The target is the thioredoxin domain of chloroplastic thioredoxin M3 from rice: AYSPRGAKTITACSWNEYVICSDIPVLIEFWASWCGPCRMVHRIVDEIAQEYAGRIKCYKLDTDDYPQVATSYSIERIPTVLLFKDGEKTHSITGTLPKAVYVRAIEKSIS

The starting design is a 71-residue helical minibinder: DEALNREMASYSPEEHELMLAFLERAAASKPPGSRKRRKAERAAELLRAFMRDPETPVRELAELFVKVFVD

Co-folded model of the target and the binder:
């Protein structure tokens, strides 16, 4: 699905193209529809996507639709946010945390 | 700092409760007396203090979130 103001939805088929081969850092939220707390992180990720437009890419991945991707990165609990730089995972952040925590990790990636 | 306190104050009471529940669950999952358990418990204590008085400084809380929960 497309979201021009916030983080885009990503599929397993596009993972290599959008995440691994990205020339700028990537933030991905792993979520599922049964996850009530994921709503809070959705809003935080959307705000980050707007604030960092052009400097990072932000995506959301539904773990019920694409469990193979979640399994390959050992996602055991949601919400979980992963950061990638140059095709490699640099940070994993699990839980309902304030936006400043995610921003601190992002700032390390882009500097 | 003031910007961090404003961010924390911007969350609804429901959202503060979600953060607190996460911290309490994370602490309970650690062995009694462990360093990670004490840090998670300290973070929960600081969040409770902030929920009572939004002028409570939050720098230590933010640092604990990073040290304990960011891999």
């Amino acid at each position: 699905a497309y979201s021009p103001r916030g983080a885009k939805t990503i599929t397993a088929c596009s993972w290599n193209e959008y995440v691994i081969c990205s020339d700028i850092p990537v933030l991905i939220e792993f979520w599922a529809s049964w996850c009530g707390p994921c709503r809070m992180v959705h809003r935080i990720v959307d705000e980050i996507a707007q604030e960092y437009a052009g400097r990072i890419k932000c995506y959301k991945l539904d773990t019920d639709d694409y469990p193979q991707v979640a399994t390959s990165y050992s996602i055991e609990r949601i919400p979980t946010v992963l950061l990638f730089k140059d095709g490699e995972k640099t940070h994993s952040i699990t839980g309902t945390l304030p936006k400043a925590v995610y921003v601190r990790a992002i700032e390390k990636s882009i500097s | 700092d003031e910007a961090l306190n404003r961010e924390m104050a911007s969350y609804s009471p429901e959202e503060h409760e979600l953060m607190l529940a996460f911290l309490e669950r994370a602490a309970a999952s650690k062995p009694p007396g462990s360093r990670k358990r004490r840090k998670a418990e300290r973070a929960a204590e600081l969040l409770r203090a902030f929920m009572r008085d939004p002028e409570t400084p939050v720098r230590e809380l933010a640092e604990l979130f990073v040290k304990v929960f960011v891999d």

The site centres on a target loop, Gly95 to Pro98, which forms a largely nonpolar surface with Pro37, Met40 and Val101. It also takes in the strand from His91 to Thr94 and the basic residues Arg43, Arg77, Lys99, Arg104 and Lys108. All structures and binding changes here are computational predictions, not observations. Each variant is built on and compared with the template, the best design so far. Below, residues belong to the binder unless marked as the target's.

Glu7Gln leaves predicted binding essentially unchanged, and the template stays. In helix 1, glutamine still rests against target Lys99 but loses glutamate's hydrogen bonds to the backbone of target Lys99 and Ala100, suggesting that these are dispensable here.

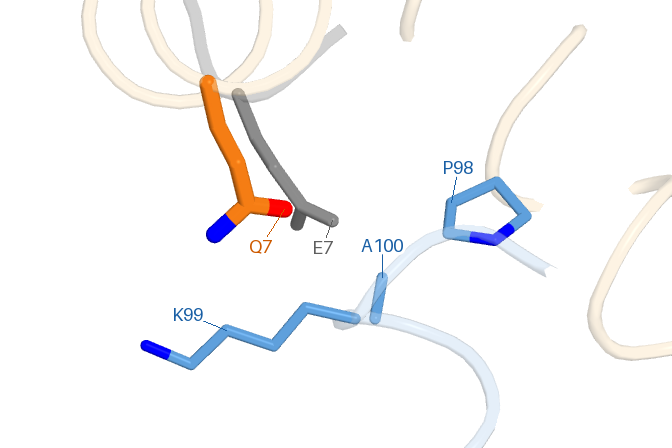
Glu7Gln, with the old side chain gray, the new one orange, and target Pro98, Lys99 and Ala100 blue. Throughout, dashed lines are the polar contacts of just the one model drawn; only those that persist from model to model count as bonds in the text.

Lys67Glu is predicted to be tolerated, but is not kept. Neither side chain at this helix 4 position steadily touches the target, probably why reversing the charge matters little.

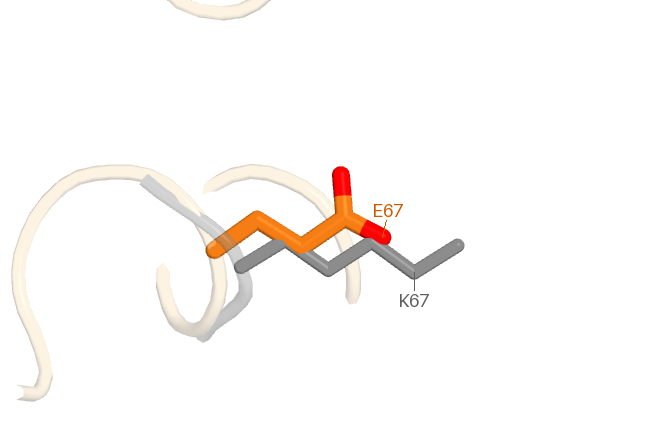
Lys67Glu, with no target residue near enough to draw.

With Glu15Leu, predicted affinity falls sharply. Glu15, in helix 2, lies against target Met40 and forms a salt bridge with target Arg43. Leucine cannot pair with that charge, a likely cause, although the variant cannot be reliably placed on the target.

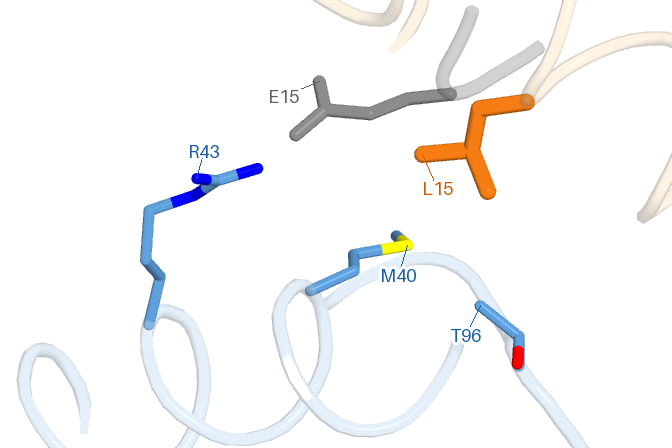
Glu15Leu beside target Met40, Arg43 and Thr96.

Met19Val + Phe69Trp reduces predicted binding. In helix 2, the shorter valine keeps contact with target Met40 but no longer reaches target Pro98. In helix 4, tryptophan meets target Leu97 as phenylalanine did, while nearby Val70 and Asp71 lose contacts with the target strand. Either replacement could be responsible.

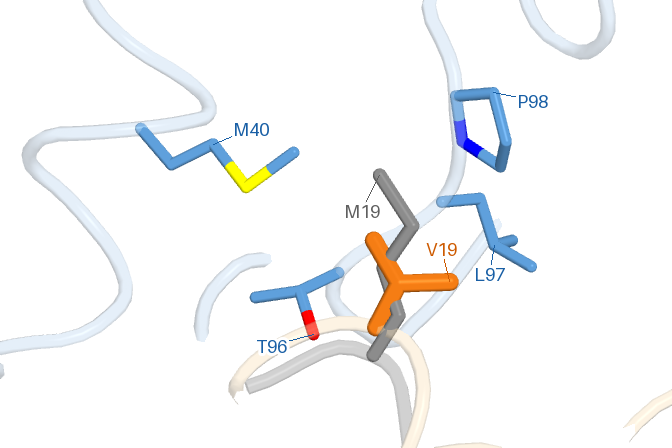
Met19Val with target Met40, Leu97 and Pro98.

Leu18Pro makes the modelled interface deteriorate greatly. Both residues touch target Pro37, but the backbone hydrogen bond to target Thr96 disappears. Proline lacks an amide hydrogen and may distort helix 2.

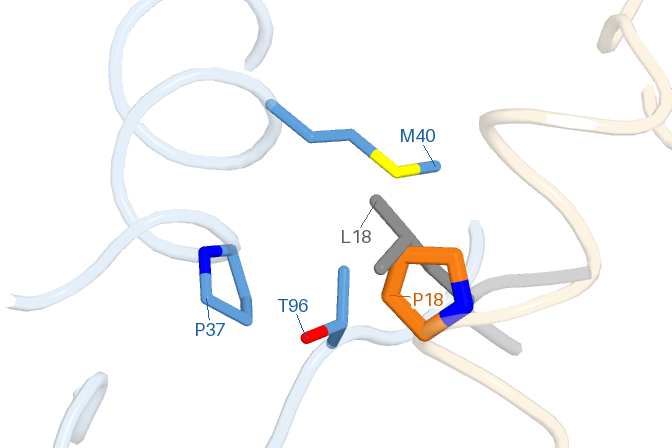
Leu18Pro near target Pro37, Met40 and Thr96.

For Glu7Ile + Asp71Tyr, predicted affinity decreases steeply. In the template, Glu7 hydrogen-bonds to the backbone of target Lys99 and Ala100, and the terminal Asp71 pairs backbone to backbone with target Ser92. The variant's binding geometry is uncertain, and the two effects cannot be separated.

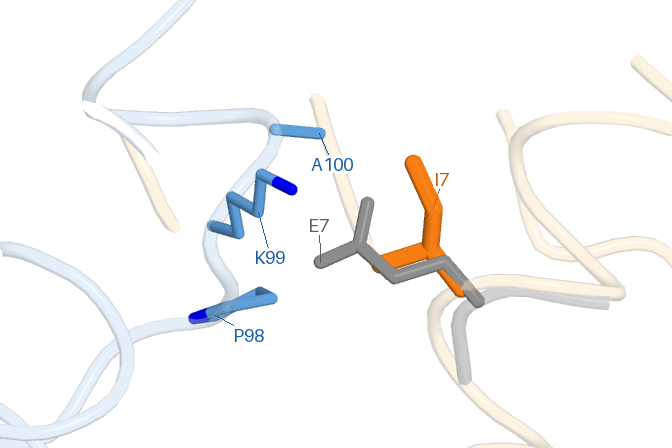
Glu7Ile overlaid on the template's pose, with target Pro98, Lys99 and Ala100.

Phe65Asp is predicted to be damaging. From helix 4, phenylalanine covers target Leu97, Pro98 and Val101, whereas aspartate makes no lasting contact. A short, charged side chain appears ill suited to this hydrophobic patch.

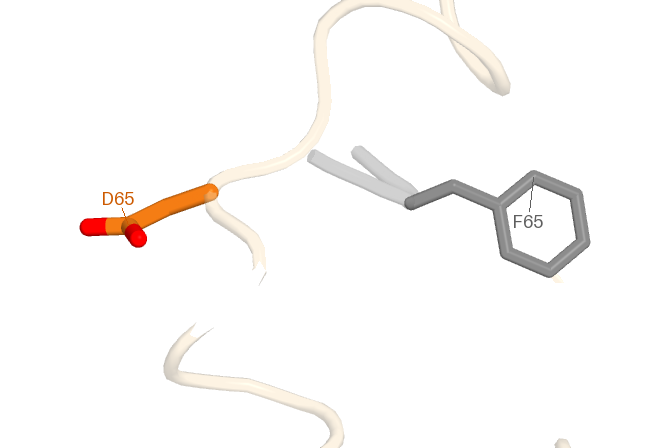
Phe65Asp, with the old binder overlaid on the new pose and no target residue near enough to draw.

Tyr11Asp strongly reduces predicted binding. From the loop before helix 2, tyrosine contacts target Met40 and Pro98 and hydrogen-bonds to the backbone of target Lys99. Aspartate trades all this for a salt bridge with target Arg43, apparently poor compensation.

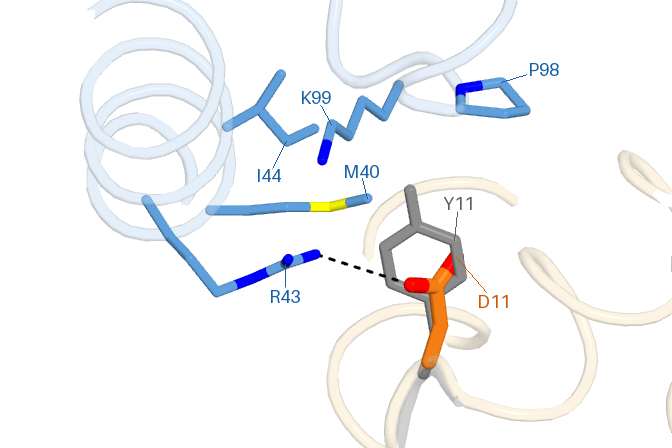
Tyr11Asp among target Met40, Arg43, Pro98 and Lys99.

With Phe69Arg, predicted affinity falls a long way. Phenylalanine lies against target Leu97, and putting a charge at that nonpolar contact is plausibly costly. No dependable complex emerges to confirm this.

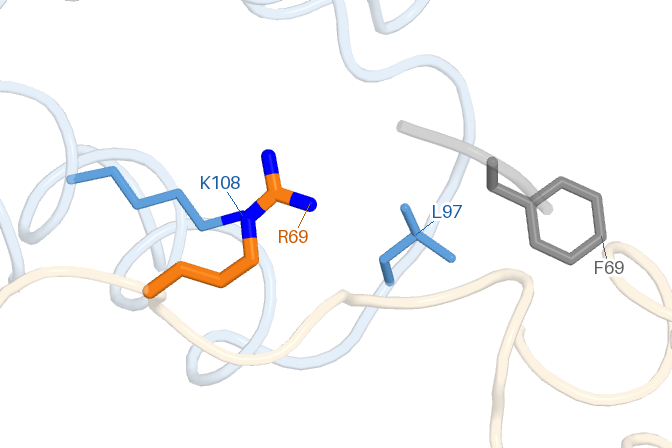
Phe69Arg overlaid on the template's pose, with target Leu97 and Lys108.

Val70Trp leaves predicted binding about the same, so the starting design remains the template. At the end of helix 4, the larger side chain keeps target His91 and exchanges target Ile93 for target Arg104 and Ala105. There seems to be room for bulk, but little reward.

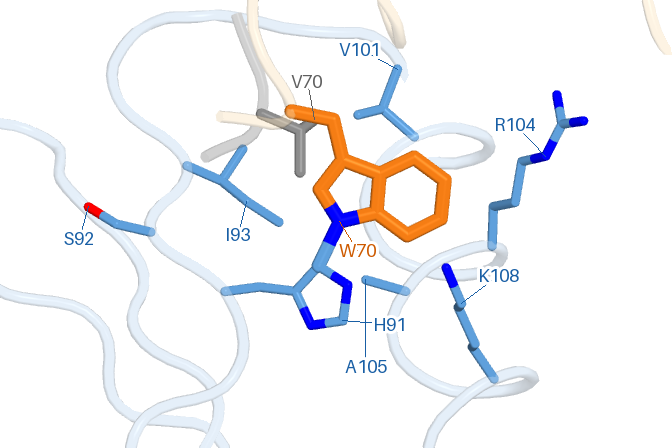
Val70Trp beside target His91, Ile93, Arg104 and Ala105.

With Phe65Met, predicted affinity rises sharply, and this variant becomes the template. Methionine touches the same target residues, Leu97, Pro98 and Val101, so the contacts alone do not explain the gain. Its flexible chain may fit the patch better than a rigid ring while staying nonpolar.

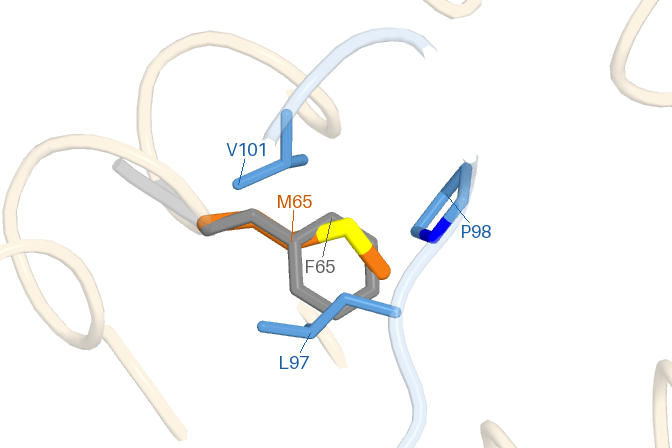
Phe65Met against target Leu97, Pro98 and Val101.

Ala62Ile improves predicted binding and is carried forward. One helical turn from Met65, alanine has no steady partner, while isoleucine reaches target Pro98 and Ala100. The added packing presumably outweighs a new approach of Arg59 to the like-charged target Arg104.

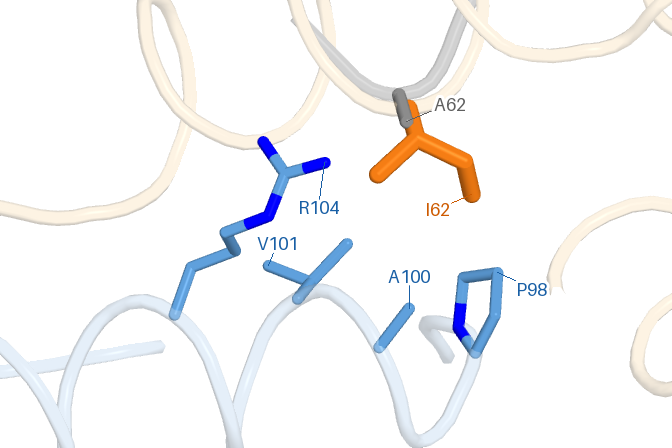
Ala62Ile with target Pro98, Ala100, Val101 and Arg104.

With Ile62Trp, predicted affinity decreases. Tryptophan contacts target Ala100, Val101 and Arg104 and hydrogen-bonds to the target backbone at Ala100, but gives up target Pro98. Fit against that proline may matter more than reach, and Ile62 stays.

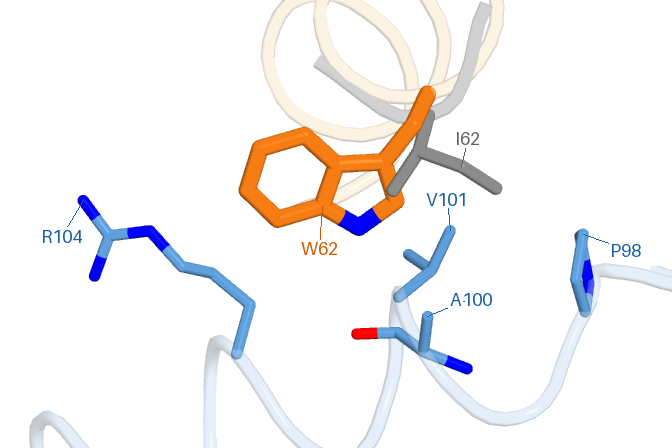
Ile62Trp with target Pro98, Ala100, Val101 and Arg104.

Tyr11Asp + Phe69Tyr is predicted to be damaging. Asp11 pairs with target Arg43 and keeps the hydrogen bond to target Lys99, but packing against target Met40 and Pro98 is lost, as are Glu7's hydrogen bonds. Tyr69 still meets target Leu97. The earlier single replacement points to Asp11, though Tyr69 may contribute.

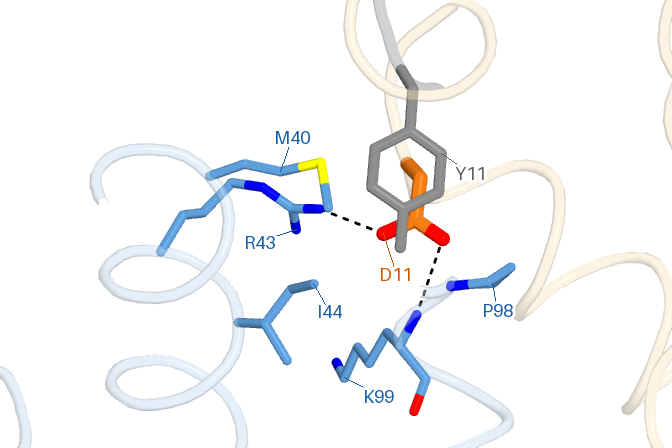
Tyr11Asp near target Met40, Arg43, Pro98 and Lys99.

With Asp1Ser + Phe22Thr, the modelled interface improves, and both replacements enter the template. Position 1 has no stable contact before or after. In helix 2, threonine gives up target Thr94, stays against target Gly95, Thr96 and Leu97, and adds hydrogen bonds to the backbone and side chain of target Thr96. Elsewhere, Leu18's backbone bonds to that same residue, Arg25 touches target Arg77, and Glu63 pairs with target Arg104 as Arg59 moves away, while Glu7 and Ile62 lose packing against target Ala100. Thr22 is the likelier contributor, but is not tested alone.

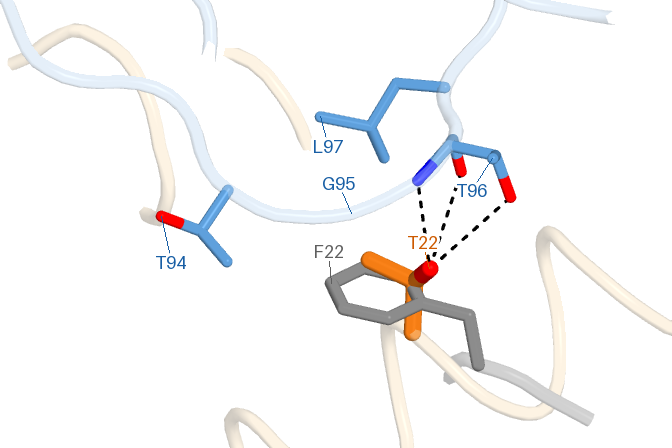
Phe22Thr along target Thr94, Gly95, Thr96 and Leu97.

Arg25Ala + Lys67Glu leaves predicted affinity about level and is not adopted. Alanine in helix 2 removes both the packing and the like-charge proximity between Arg25 and target Arg77, effects that may cancel. Position 67 again has no steady partner.

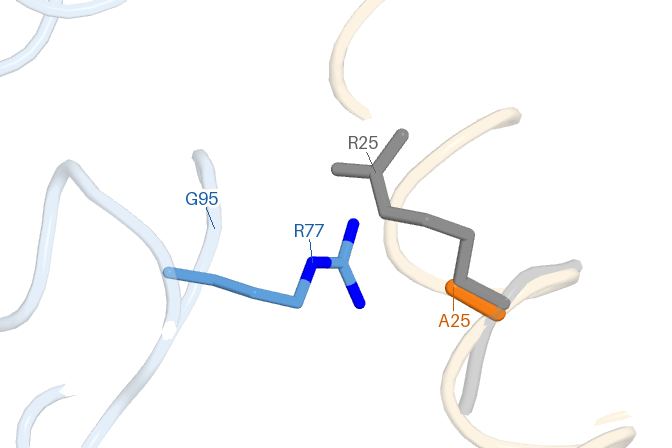
Arg25Ala near target Arg77 and Gly95.

Thr22Tyr reduces predicted binding. Tyrosine touches target Thr94 and Gly95 and bonds to the former's backbone, but the hydrogen bonds from positions 22 and 18 to target Thr96 vanish. The ring probably holds its hydroxyl too far out to stand in for threonine's.

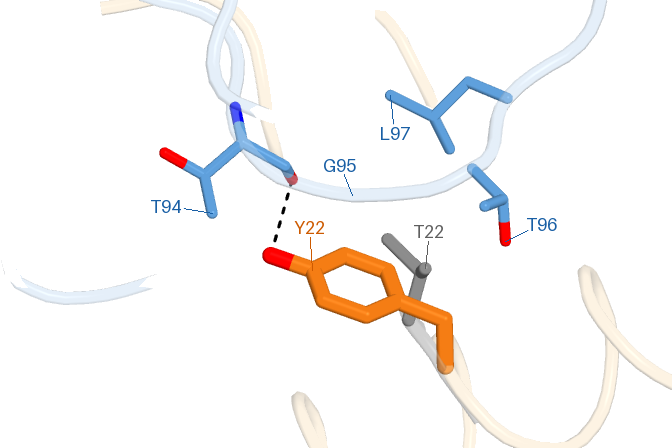
Thr22Tyr along target Thr94, Gly95, Thr96 and Leu97.

Leu18Arg is predicted to be tolerated, without displacing the template. Arginine preserves the contact with target Pro37 and the backbone hydrogen bond to target Thr96. Set beside the proline variant, this suggests that backbone geometry matters more here than side-chain identity.

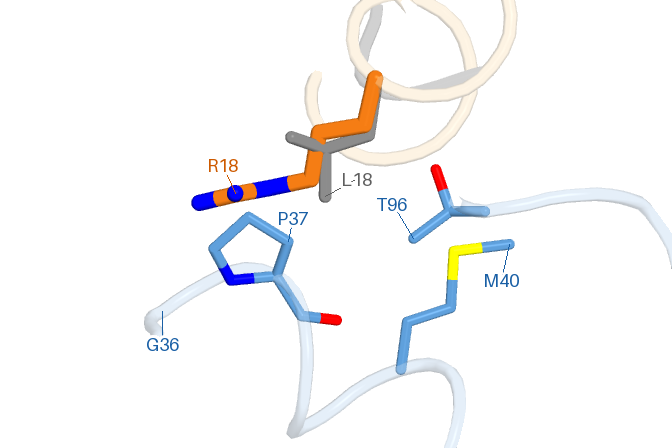
Leu18Arg near target Pro37, Met40 and Thr96.

The best design carries Asp1Ser + Phe22Thr + Ala62Ile + Phe65Met, with a confidently modelled interface and greatly improved predicted binding over the start: SEALNREMASYSPEEHELMLATLERAAASKPPGSRKRRKAERAAELLRAFMRDPETPVRELIELMVKVFVD

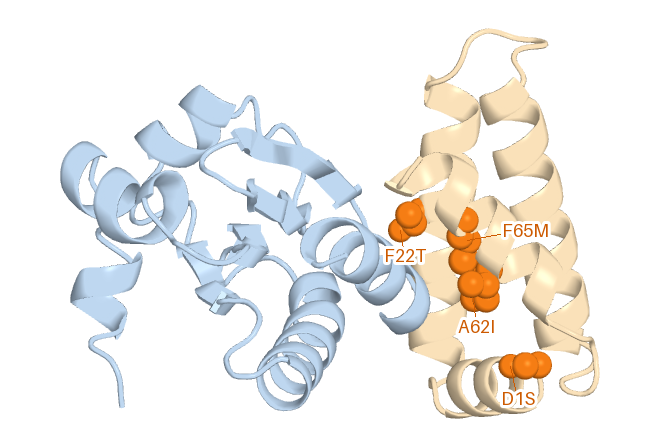
The final complex, with the target pale blue, the binder pale orange and side chains that differ from the start as orange spheres.

For this target, the predictions favor well-fitted nonpolar cover over its Met40, Leu97, Pro98 and Val101. On the binder, that means methionine at 65 and isoleucine at 62, alongside the retained Tyr11, Met19 and Phe69. They also favor precisely placed polar groups: glutamate at 15 opposite target Arg43, and probably threonine at 22 which, with the backbone of position 18, hydrogen-bonds to target Thr96. Glutamine at 7, arginine at 18, glutamate at 67 and tryptophan at 70 make little predicted difference. The predictions argue against removing the acid at 15, introducing proline at 18, placing large rings at 22 or 62, and substituting charged side chains for the packing residues at 11, 65 and 69.